Biochemist: The target is a RinA family phage transcriptional regulator from Eubacteriales.

Target sequence: MDWKREAVNDLKRFQPQKDSLENIKARIQALKAQYGAIKCSMGDSTPVKGGASRIEDRLLDNIVERQRLTYTYRATERLVELVERGLSGLDERELRILELFYIRGAKGNVERLMEELDLEKTRLYELKDDALYKFTVREYGLPDY

Starting binder: SREELREVKRELRRIFDELLDENGSKSDEEFDLLAAVLREFLEDADDPEQLRRLFEAVRRRFR

Predicted structure:
Amino acid sequence: MDWKREAVNDLKRFQPQKDSLENIKARIQALKAQYGAIKCSMGDSTPVKGGASRIEDRLLDNIVERQRLTYTYRATERLVELVERGLSGLDERELRILELFYIRGAKGNVERLMEELDLEKTRLYELKDDALYKFTVREYGLPDY
Amino acid sequence: SREELREVKRELRRIFDELLDENGSKSDEEFDLLAAVLREFLEDADDPEQLRRLFEAVRRRFR
């Protein structure tokens, strides 16, 4: 199994997954508000006549969707936490390297890193490989030590 | 009445437990869903007839 490739994929997905957590949380809150609004209309004693769906089915559908989103949130959260665990032991330089290589990869980042860290390209790539290896070991607990 | 509501809640909790047994569900996801439904319905219900209709919807969905 190519654990370094898997670790790189985890880093590349890290920010989108974190953004997804915030989006899912907002959707859950919106559904909670909708649930409350449906409940308030029932309390107003307006009879439901000729509706396509019963109000109770709408309340249930709301709970089902919120629970589905909660499961997605927890699954995504575990993946984010795995990456955070892998990053937790790295120093500031190592984190900056992995950030600009993988988490927020963009054109010109190699040149930016060379300038920020006062490093030649060959040395930068050596440090990147070392940082990635440390990250991979912390993330997956590889026995190669 | 409060007493009637308590009796209806007890009966519906029993029915809910039977639904879990009938389906033979061991999925944590399915159990968490049914527990969430129970919590929402029982905490918010003020009317025994409303509560019964809510659980009827549950039975229709999980048959």
């Amino acid at each position: 199994m190519d654990w370094k490739r898997e670790a790189v994929n985890d880093l590349k997905r890290f920010q989108p997954q974190k953004d997804s957590l915030e989006n899912i949380k907002a959707r859950i809150q919106a559904l909670k508000a909708q649930y409350g609004a449906i409940k308030c209309s029932m309390g107003d004693s307006t009879p439901v006549k000729g509706g396509a769906s019963r109000i109770e089915d709408r309340l249930l559908d709301n709970i089902v969707e919120r629970q589905r989103l909660t499961y997605t949130y927890r699954a995504t959260e575990r993946l984010v936490e795995l990456v955070e665990r892998g990053l937790s032991g790295l120093d500031e330089r190592e984190l900056r390297i992995l950030e600009l290589f993988y988490i927020r990869g963009a054109k010109g980042n190699v040149e930016r890193l060379m300038e920020e860290l006062d490093l030649e390209k060959t040395r930068l790539y050596e440090l990147k490989d070392d940082a990635l290896y440390k990250f991979t070991v912390r993330e997956y607990g590889l026995p190669d030590y | 009445s409060r007493e009637e509501l308590r009796e209806v809640k007890r009966e519906l909790r029993r029915i809910f437990d039977e639904l879990l047994d009938e389906n033979g569900s061991k999925s944590d996801e399915e159990f968490d869903l049914l527990a969430a439904v129970l919590r929402e319905f029982l905490e918010d219900a003020d009317d025994p007839e409303q509560l019964r209709r809510l659980f009827e919807a549950v039975r229709r969905r999980f048959r």

All structures and binding outcomes here are computed predictions, not measurements.

What does Leu33→Gly/Arg53→His do to the binder?

Structural biologist: Predicted affinity decreases. In the starting design, our template, Leu33 on helix 2 rests against target Val64 and Gln67, while Arg53 on helix 3 forms a salt bridge with target Glu56. Glycine has no side chain and histidine is mostly uncharged, so both interactions could suffer, but the mutant cannot be placed reliably on the target.

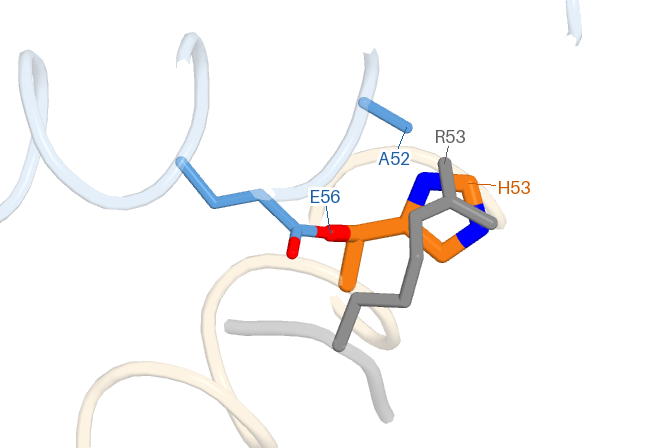
Arg53→His near target Ala52 and Glu56, with the old side chain gray, the new one orange and target residues blue. In every panel, a dashed line is a polar contact in that particular model; a bond that most other predictions lack is treated as absent in the text.

Biochemist: What about Glu40→Leu/Val58→Lys/Arg61→Phe?

Structural biologist: It scores below the template. Binder Glu40 and Arg61 originally pair with target Arg66 and Asp61, and Val58 meets target Leu60. The substitutions remove both pairing charges and put a charge at a hydrophobic contact. Any of these might hurt, though the new arrangement is uncertain.

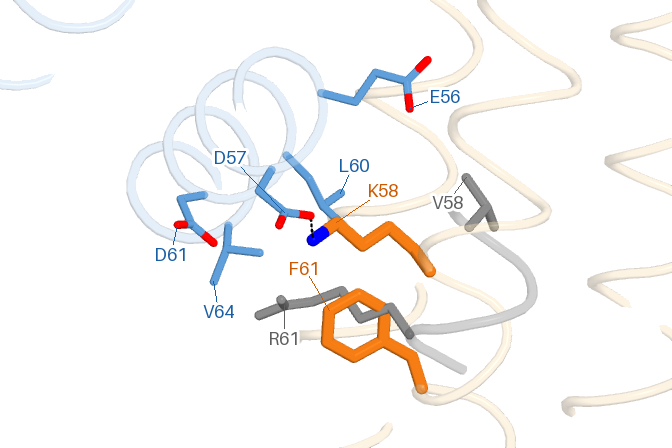
Arg61→Phe and Val58→Lys with target Leu60, Asp61 and Val64.

Biochemist: And Leu33→Trp/Phe41→Leu?

Structural biologist: This mutant is predicted to bind worse. Both positions lie on helix 2, where Phe41 contacts target Leu60 and Ile63. Tryptophan may be too bulky for leucine's place beside target Val64 and Gln67, but without a dependable model of the complex, neither substitution can be singled out.

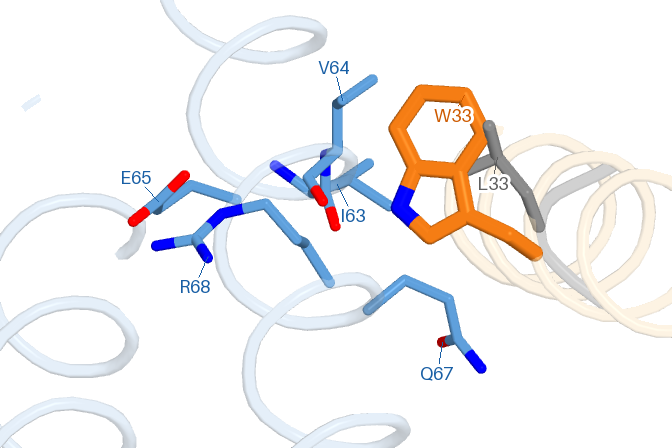
Leu33→Trp, with the mutant laid onto the earlier design's pose, near target Val64, Gln67 and Arg68.

Biochemist: How does Ala45→Ser/Gln50→Glu fare?

Structural biologist: Predicted affinity is about the same, so the template stays. Loop residue 45 loses a faint contact with target Lys39. On helix 3, Glu50 keeps glutamine's contact with target Met42 and adds a salt bridge to that same lysine, with no evident net benefit.

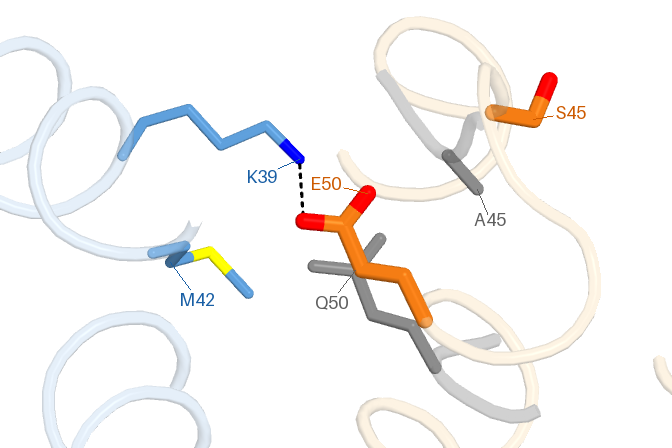
Gln50→Glu and Ala45→Ser with target Lys39 and Met42.

Biochemist: What happens with Asp28→Val/Leu54→Met/Ala57→Trp?

Structural biologist: The predicted effect is negative. In the template, the backbone of loop residue Asp28 hydrogen-bonds to target Tyr71, Leu54 lies against target Glu56 and Leu59, and Ala57 grazes target Glu56, Asp57 and Leu60. A large aromatic ring may suit that acidic patch poorly, but the mutant's placement is too uncertain to tell.

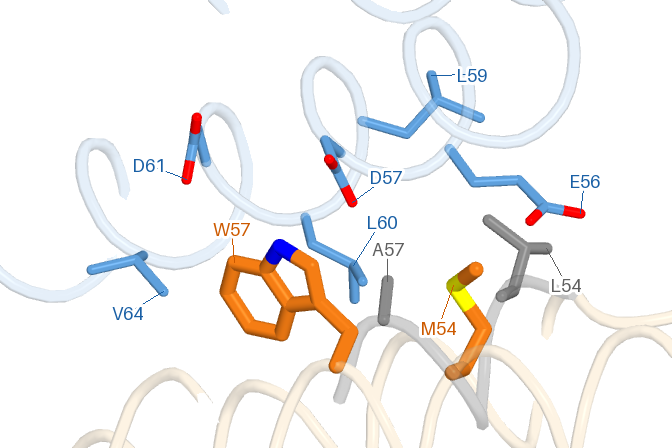
Ala57→Trp and Leu54→Met with target Glu56, Asp57, Leu59 and Leu60.

Biochemist: What about Phe41→Val?

Structural biologist: Predicted affinity increases greatly, and this becomes the template. Phenylalanine sat against target Leu60 and Ile63, whereas valine only brushes Ile63. Its neighbours change partners: binder Val37 trades target Leu60 for Val64 and Gln67, and binder Leu33 trades target Val64 for Arg68. Removing the ring probably lets helix 2 settle more comfortably. The earlier leucine was also smaller, but came with Trp33.

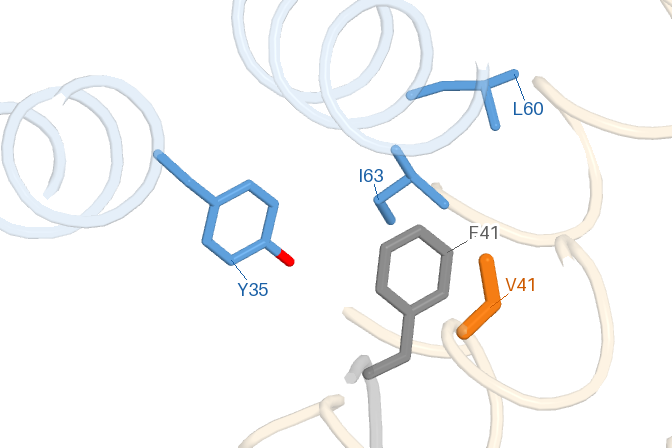
Phe41→Val with target Tyr35, Leu60 and Ile63.

Biochemist: And Ala36→Leu?

Structural biologist: It scores below the new template. Either side chain at this helix 2 position contacts target Gln67. Leucine gains no partner for its extra bulk, which suggests that a small residue fits better beside this polar neighbour.

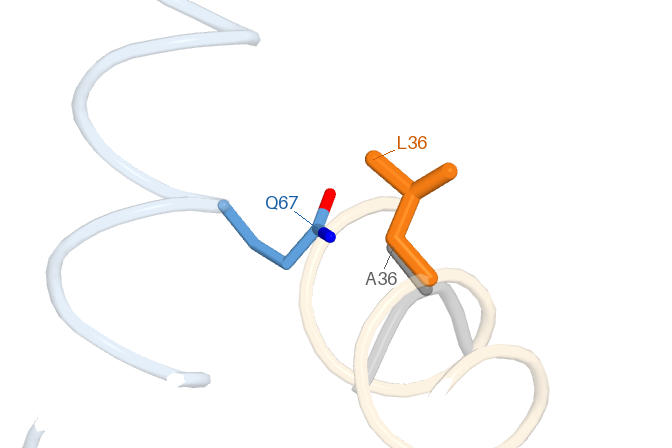
Ala36→Leu beside target Gln67.

Biochemist: What does Asp46→Gln do?

Structural biologist: The predicted effect is neutral, and it is not kept. Asp46, in the binder's loop, forms a salt bridge with target Lys39, which glutamine hardly reaches. That pair seems to contribute little, as is common for salt bridges exposed to water.

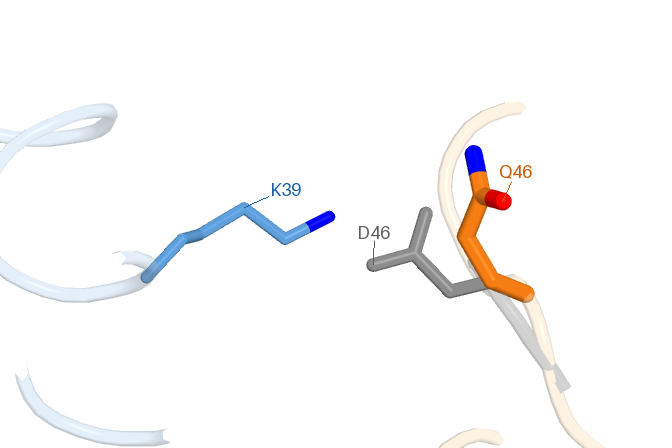
Asp46→Gln beside target Lys39.

Biochemist: How about Gln50→Asn/Leu54→Thr?

Structural biologist: Predicted affinity decreases. Asn50 makes fuller contact with target Glu56 than glutamine does, but Thr54 only skims that residue, where leucine rested against it. Binder Arg53 also loses its packing there, and binder Arg60 loses its salt bridge to target Asp57. Together, the shorter side chains may loosen helix 3.

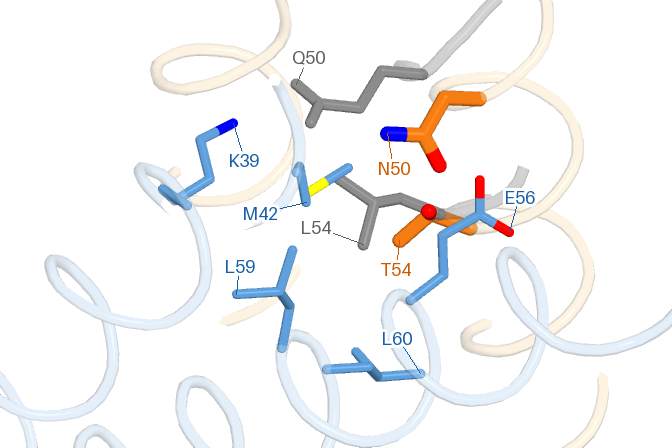
Gln50→Asn and Leu54→Thr with target Lys39, Met42, Glu56 and Leu60.

Biochemist: And Ala36→Glu?

Structural biologist: It is predicted to bind worse. Glutamate forms a salt bridge with target Arg74 in place of alanine's contact with target Gln67. Since leucine also loses here, small size appears to matter more than an added charge pair.

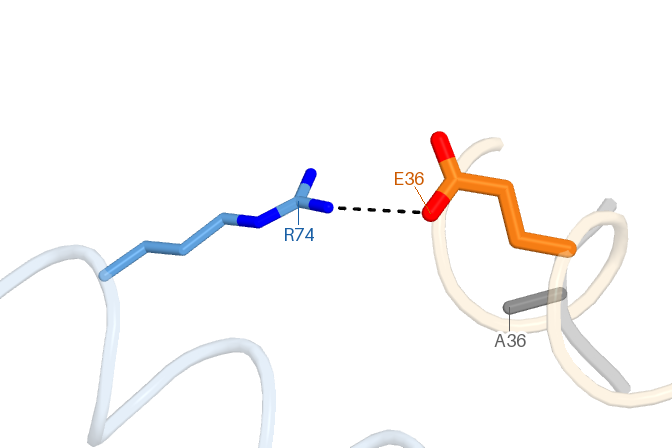
Ala36→Glu near target Arg74, with the old binder laid onto the new pose.

Biochemist: What comes of Leu33→His/Val58→Leu?

Structural biologist: That mutant scores below the template. His33 retains the contacts with target Gln67 and Arg68 and adds a hydrogen bond to the backbone of target Val64. Leu58, like valine, meets target Leu60. These contacts do not explain the decline.

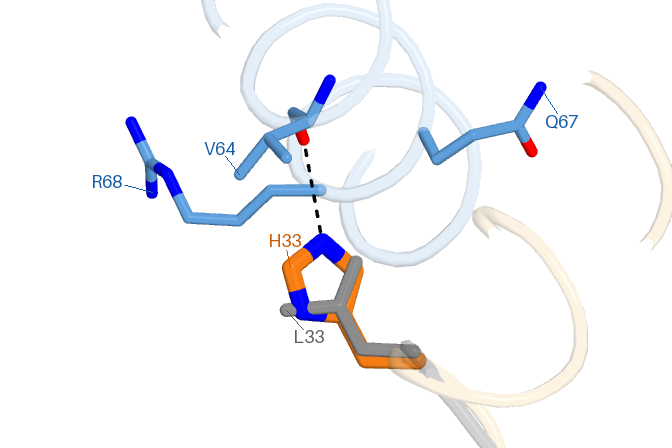
Leu33→His with target Val64, Gln67 and Arg68.

Biochemist: What about Glu29→Arg/Leu54→Ile/Arg61→Asn?

Structural biologist: The predicted effect is negative. Residue 29, on helix 2, still touches target Tyr71 but now brings a positive charge near target Arg68. Ile54 stays against target Glu56. Asn61 keeps target Leu60 but gives up Val64 and the salt bridge to Asp61, and binder Asp46 loses its bridge to target Lys39. Repulsion and lost charge pairing could both contribute.

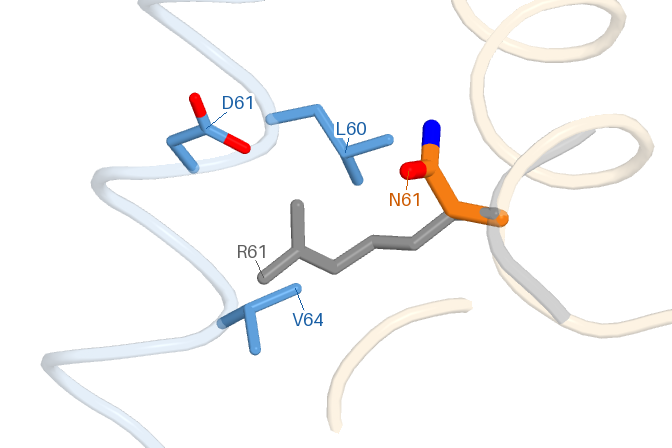
Arg61→Asn with target Leu60, Asp61 and Val64.

Biochemist: How does Leu33→Ile/Ala57→Lys fare?

Structural biologist: It is predicted to bind better, and both substitutions enter the template. Ile33 keeps target Arg68 and exchanges Gln67 for Tyr71. Where alanine scarcely reached the target, Lys57 lies along its Glu56 and Asp57, forms a salt bridge with Asp57 and hydrogen-bonds to Ser53. Binder Glu30 now pairs with target Arg68, and binder Arg61 replaces Arg60 as a partner of target Asp57 while leaving Val64. Lysine looks well matched to this acidic patch, though its share cannot be separated from isoleucine's.

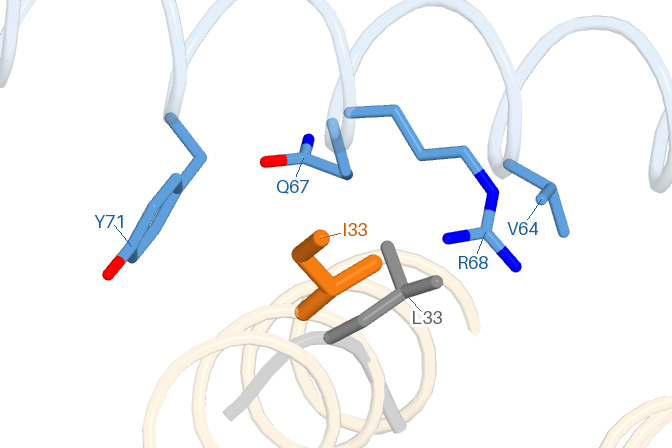
Leu33→Ile with target Gln67, Arg68 and Tyr71.

Biochemist: And Ile33→Met/Glu40→Leu/Arg53→Leu?

Structural biologist: Predicted affinity decreases sharply. Met33 shifts from target Tyr71 to Gln67, keeping Arg68. Leu40 still meets target Ile63 but cannot make glutamate's salt bridge to Arg66 or hydrogen bond to Gln67, and Leu53 loses the bridge to target Glu56. The salt bridges from binder Glu30 and Asp44 to target Arg68 and Lys39 also disappear. This widespread loss of polar interactions is a likely cause.

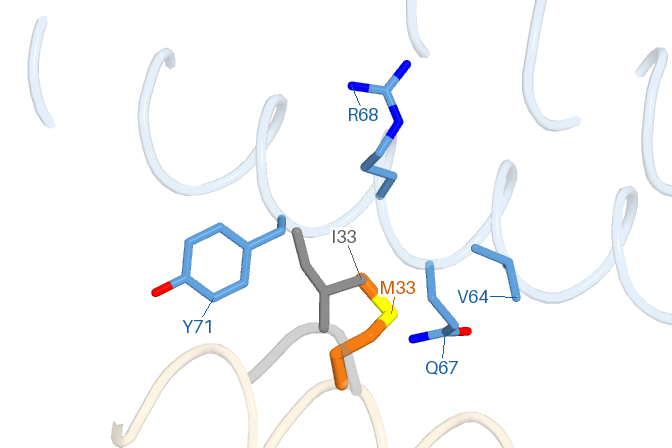
Ile33→Met with target Gln67, Arg68 and Tyr71.

Biochemist: What happens with Ala45→Ile/Val58→Ala/Arg63→Gln?

Structural biologist: It scores above the template and replaces it. Ile45 lightly touches target Tyr35 and Leu59, where alanine had no lasting contact. Ala58 still meets target Leu60, and the binder's terminal residue 63 has no stable partner in either form. Meanwhile, target Glu56 gains a hydrogen bond from binder Gln50 and a salt bridge from binder Lys57. A smaller residue 58 might let helix 3 sit closer, but no mutant isolates it.

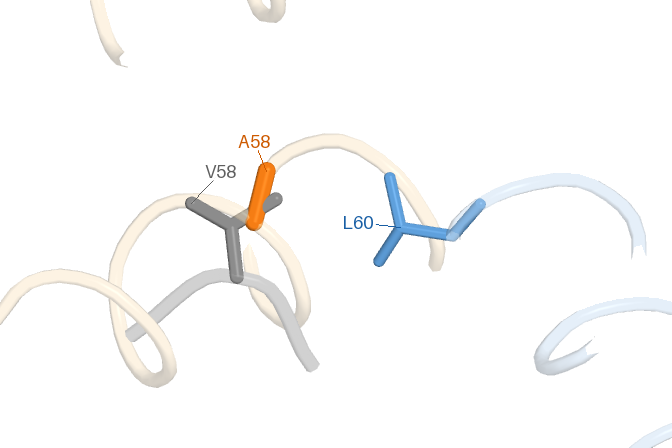
Val58→Ala beside target Leu60.

Biochemist: What about Glu29→Phe/Ile45→Phe/Leu54→His?

Structural biologist: This mutant is predicted to bind worse. Phe29 and His54 preserve the contacts with target Tyr71 and Glu56, and Phe45 goes beyond isoleucine's light touch to rest on target Leu59 and Ile63. However, binder Lys57 loses its hydrogen bond to target Ser53. The added rings may disturb the fit nearby.

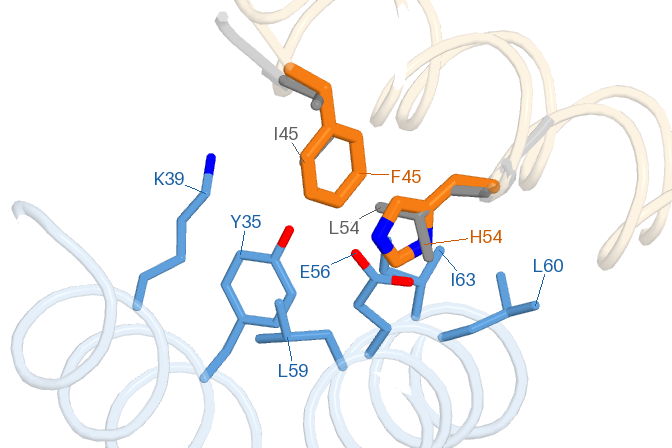
Ile45→Phe and Leu54→His with target Tyr35, Glu56, Leu59 and Ile63.

Biochemist: And Leu54→Ala?

Structural biologist: Predicted affinity is essentially unchanged, so the template stays. Alanine gives up leucine's contact with target Glu56 and just grazes Leu60. Binder Lys57 loses its bonds to target Ser53 and Glu56, and binder Ala58 leaves target Leu60. The contacts do not explain this tolerance, but it cautions against blaming position 54 alone for the earlier declines.

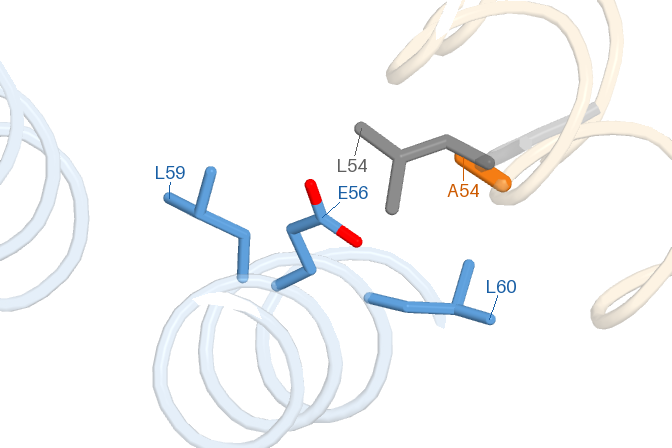
Leu54→Ala with target Glu56, Leu59 and Leu60.

Biochemist: Which design is best overall?

Structural biologist: The one carrying Leu33→Ile/Phe41→Val/Ala45→Ile/Ala57→Lys/Val58→Ala/Arg63→Gln. It is predicted to bind far better than the start, and its interface is modelled with confidence.

Its sequence: SREELREVKRELRRIFDELLDENGSKSDEEFDILAAVLREVLEDIDDPEQLRRLFEKARRRFQ

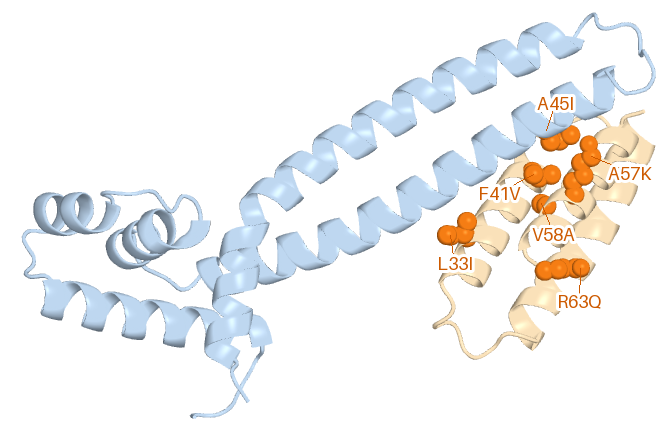
The whole final complex, with the target pale blue, the binder pale orange and side chains that differ from the start as orange spheres.

Biochemist: So what does this target want from a binder?

Structural biologist: The predictions favor compact hydrophobic side chains surrounded by matching charges. On binder helix 2, Ile33, Ala36 and Val37 cover the target's Ile63, Val64, Gln67, Arg68 and Tyr71, while Ala58 on helix 3 meets target Leu60. Single substitutions give the clearest evidence: valine is favored over phenylalanine at binder position 41, and alanine over leucine or glutamate at 36.

Around that core, the binder's acidic Glu30, Glu40 and Asp44 pair with target Arg68, Arg66 and Lys39. Its basic Arg53, Lys57 and Arg61 face target Glu56, Asp57 and Asp61, with binder Gln50 adding a hydrogen bond. Support for these comes from modelled contacts and combined substitutions, so their individual weights are uncertain.

The predictions argue against bulk at binder positions 36 and 41 and, more tentatively, against removing the charges at 40, 53 and 61, placing a positive charge near target Arg68, or adding aromatic rings to the interface. Glutamine at binder position 46 and alanine at 54 are tolerated. An extra salt bridge alone does not ensure higher predicted affinity; the favored designs combine charge matching with side chains small enough for the helices to fit together.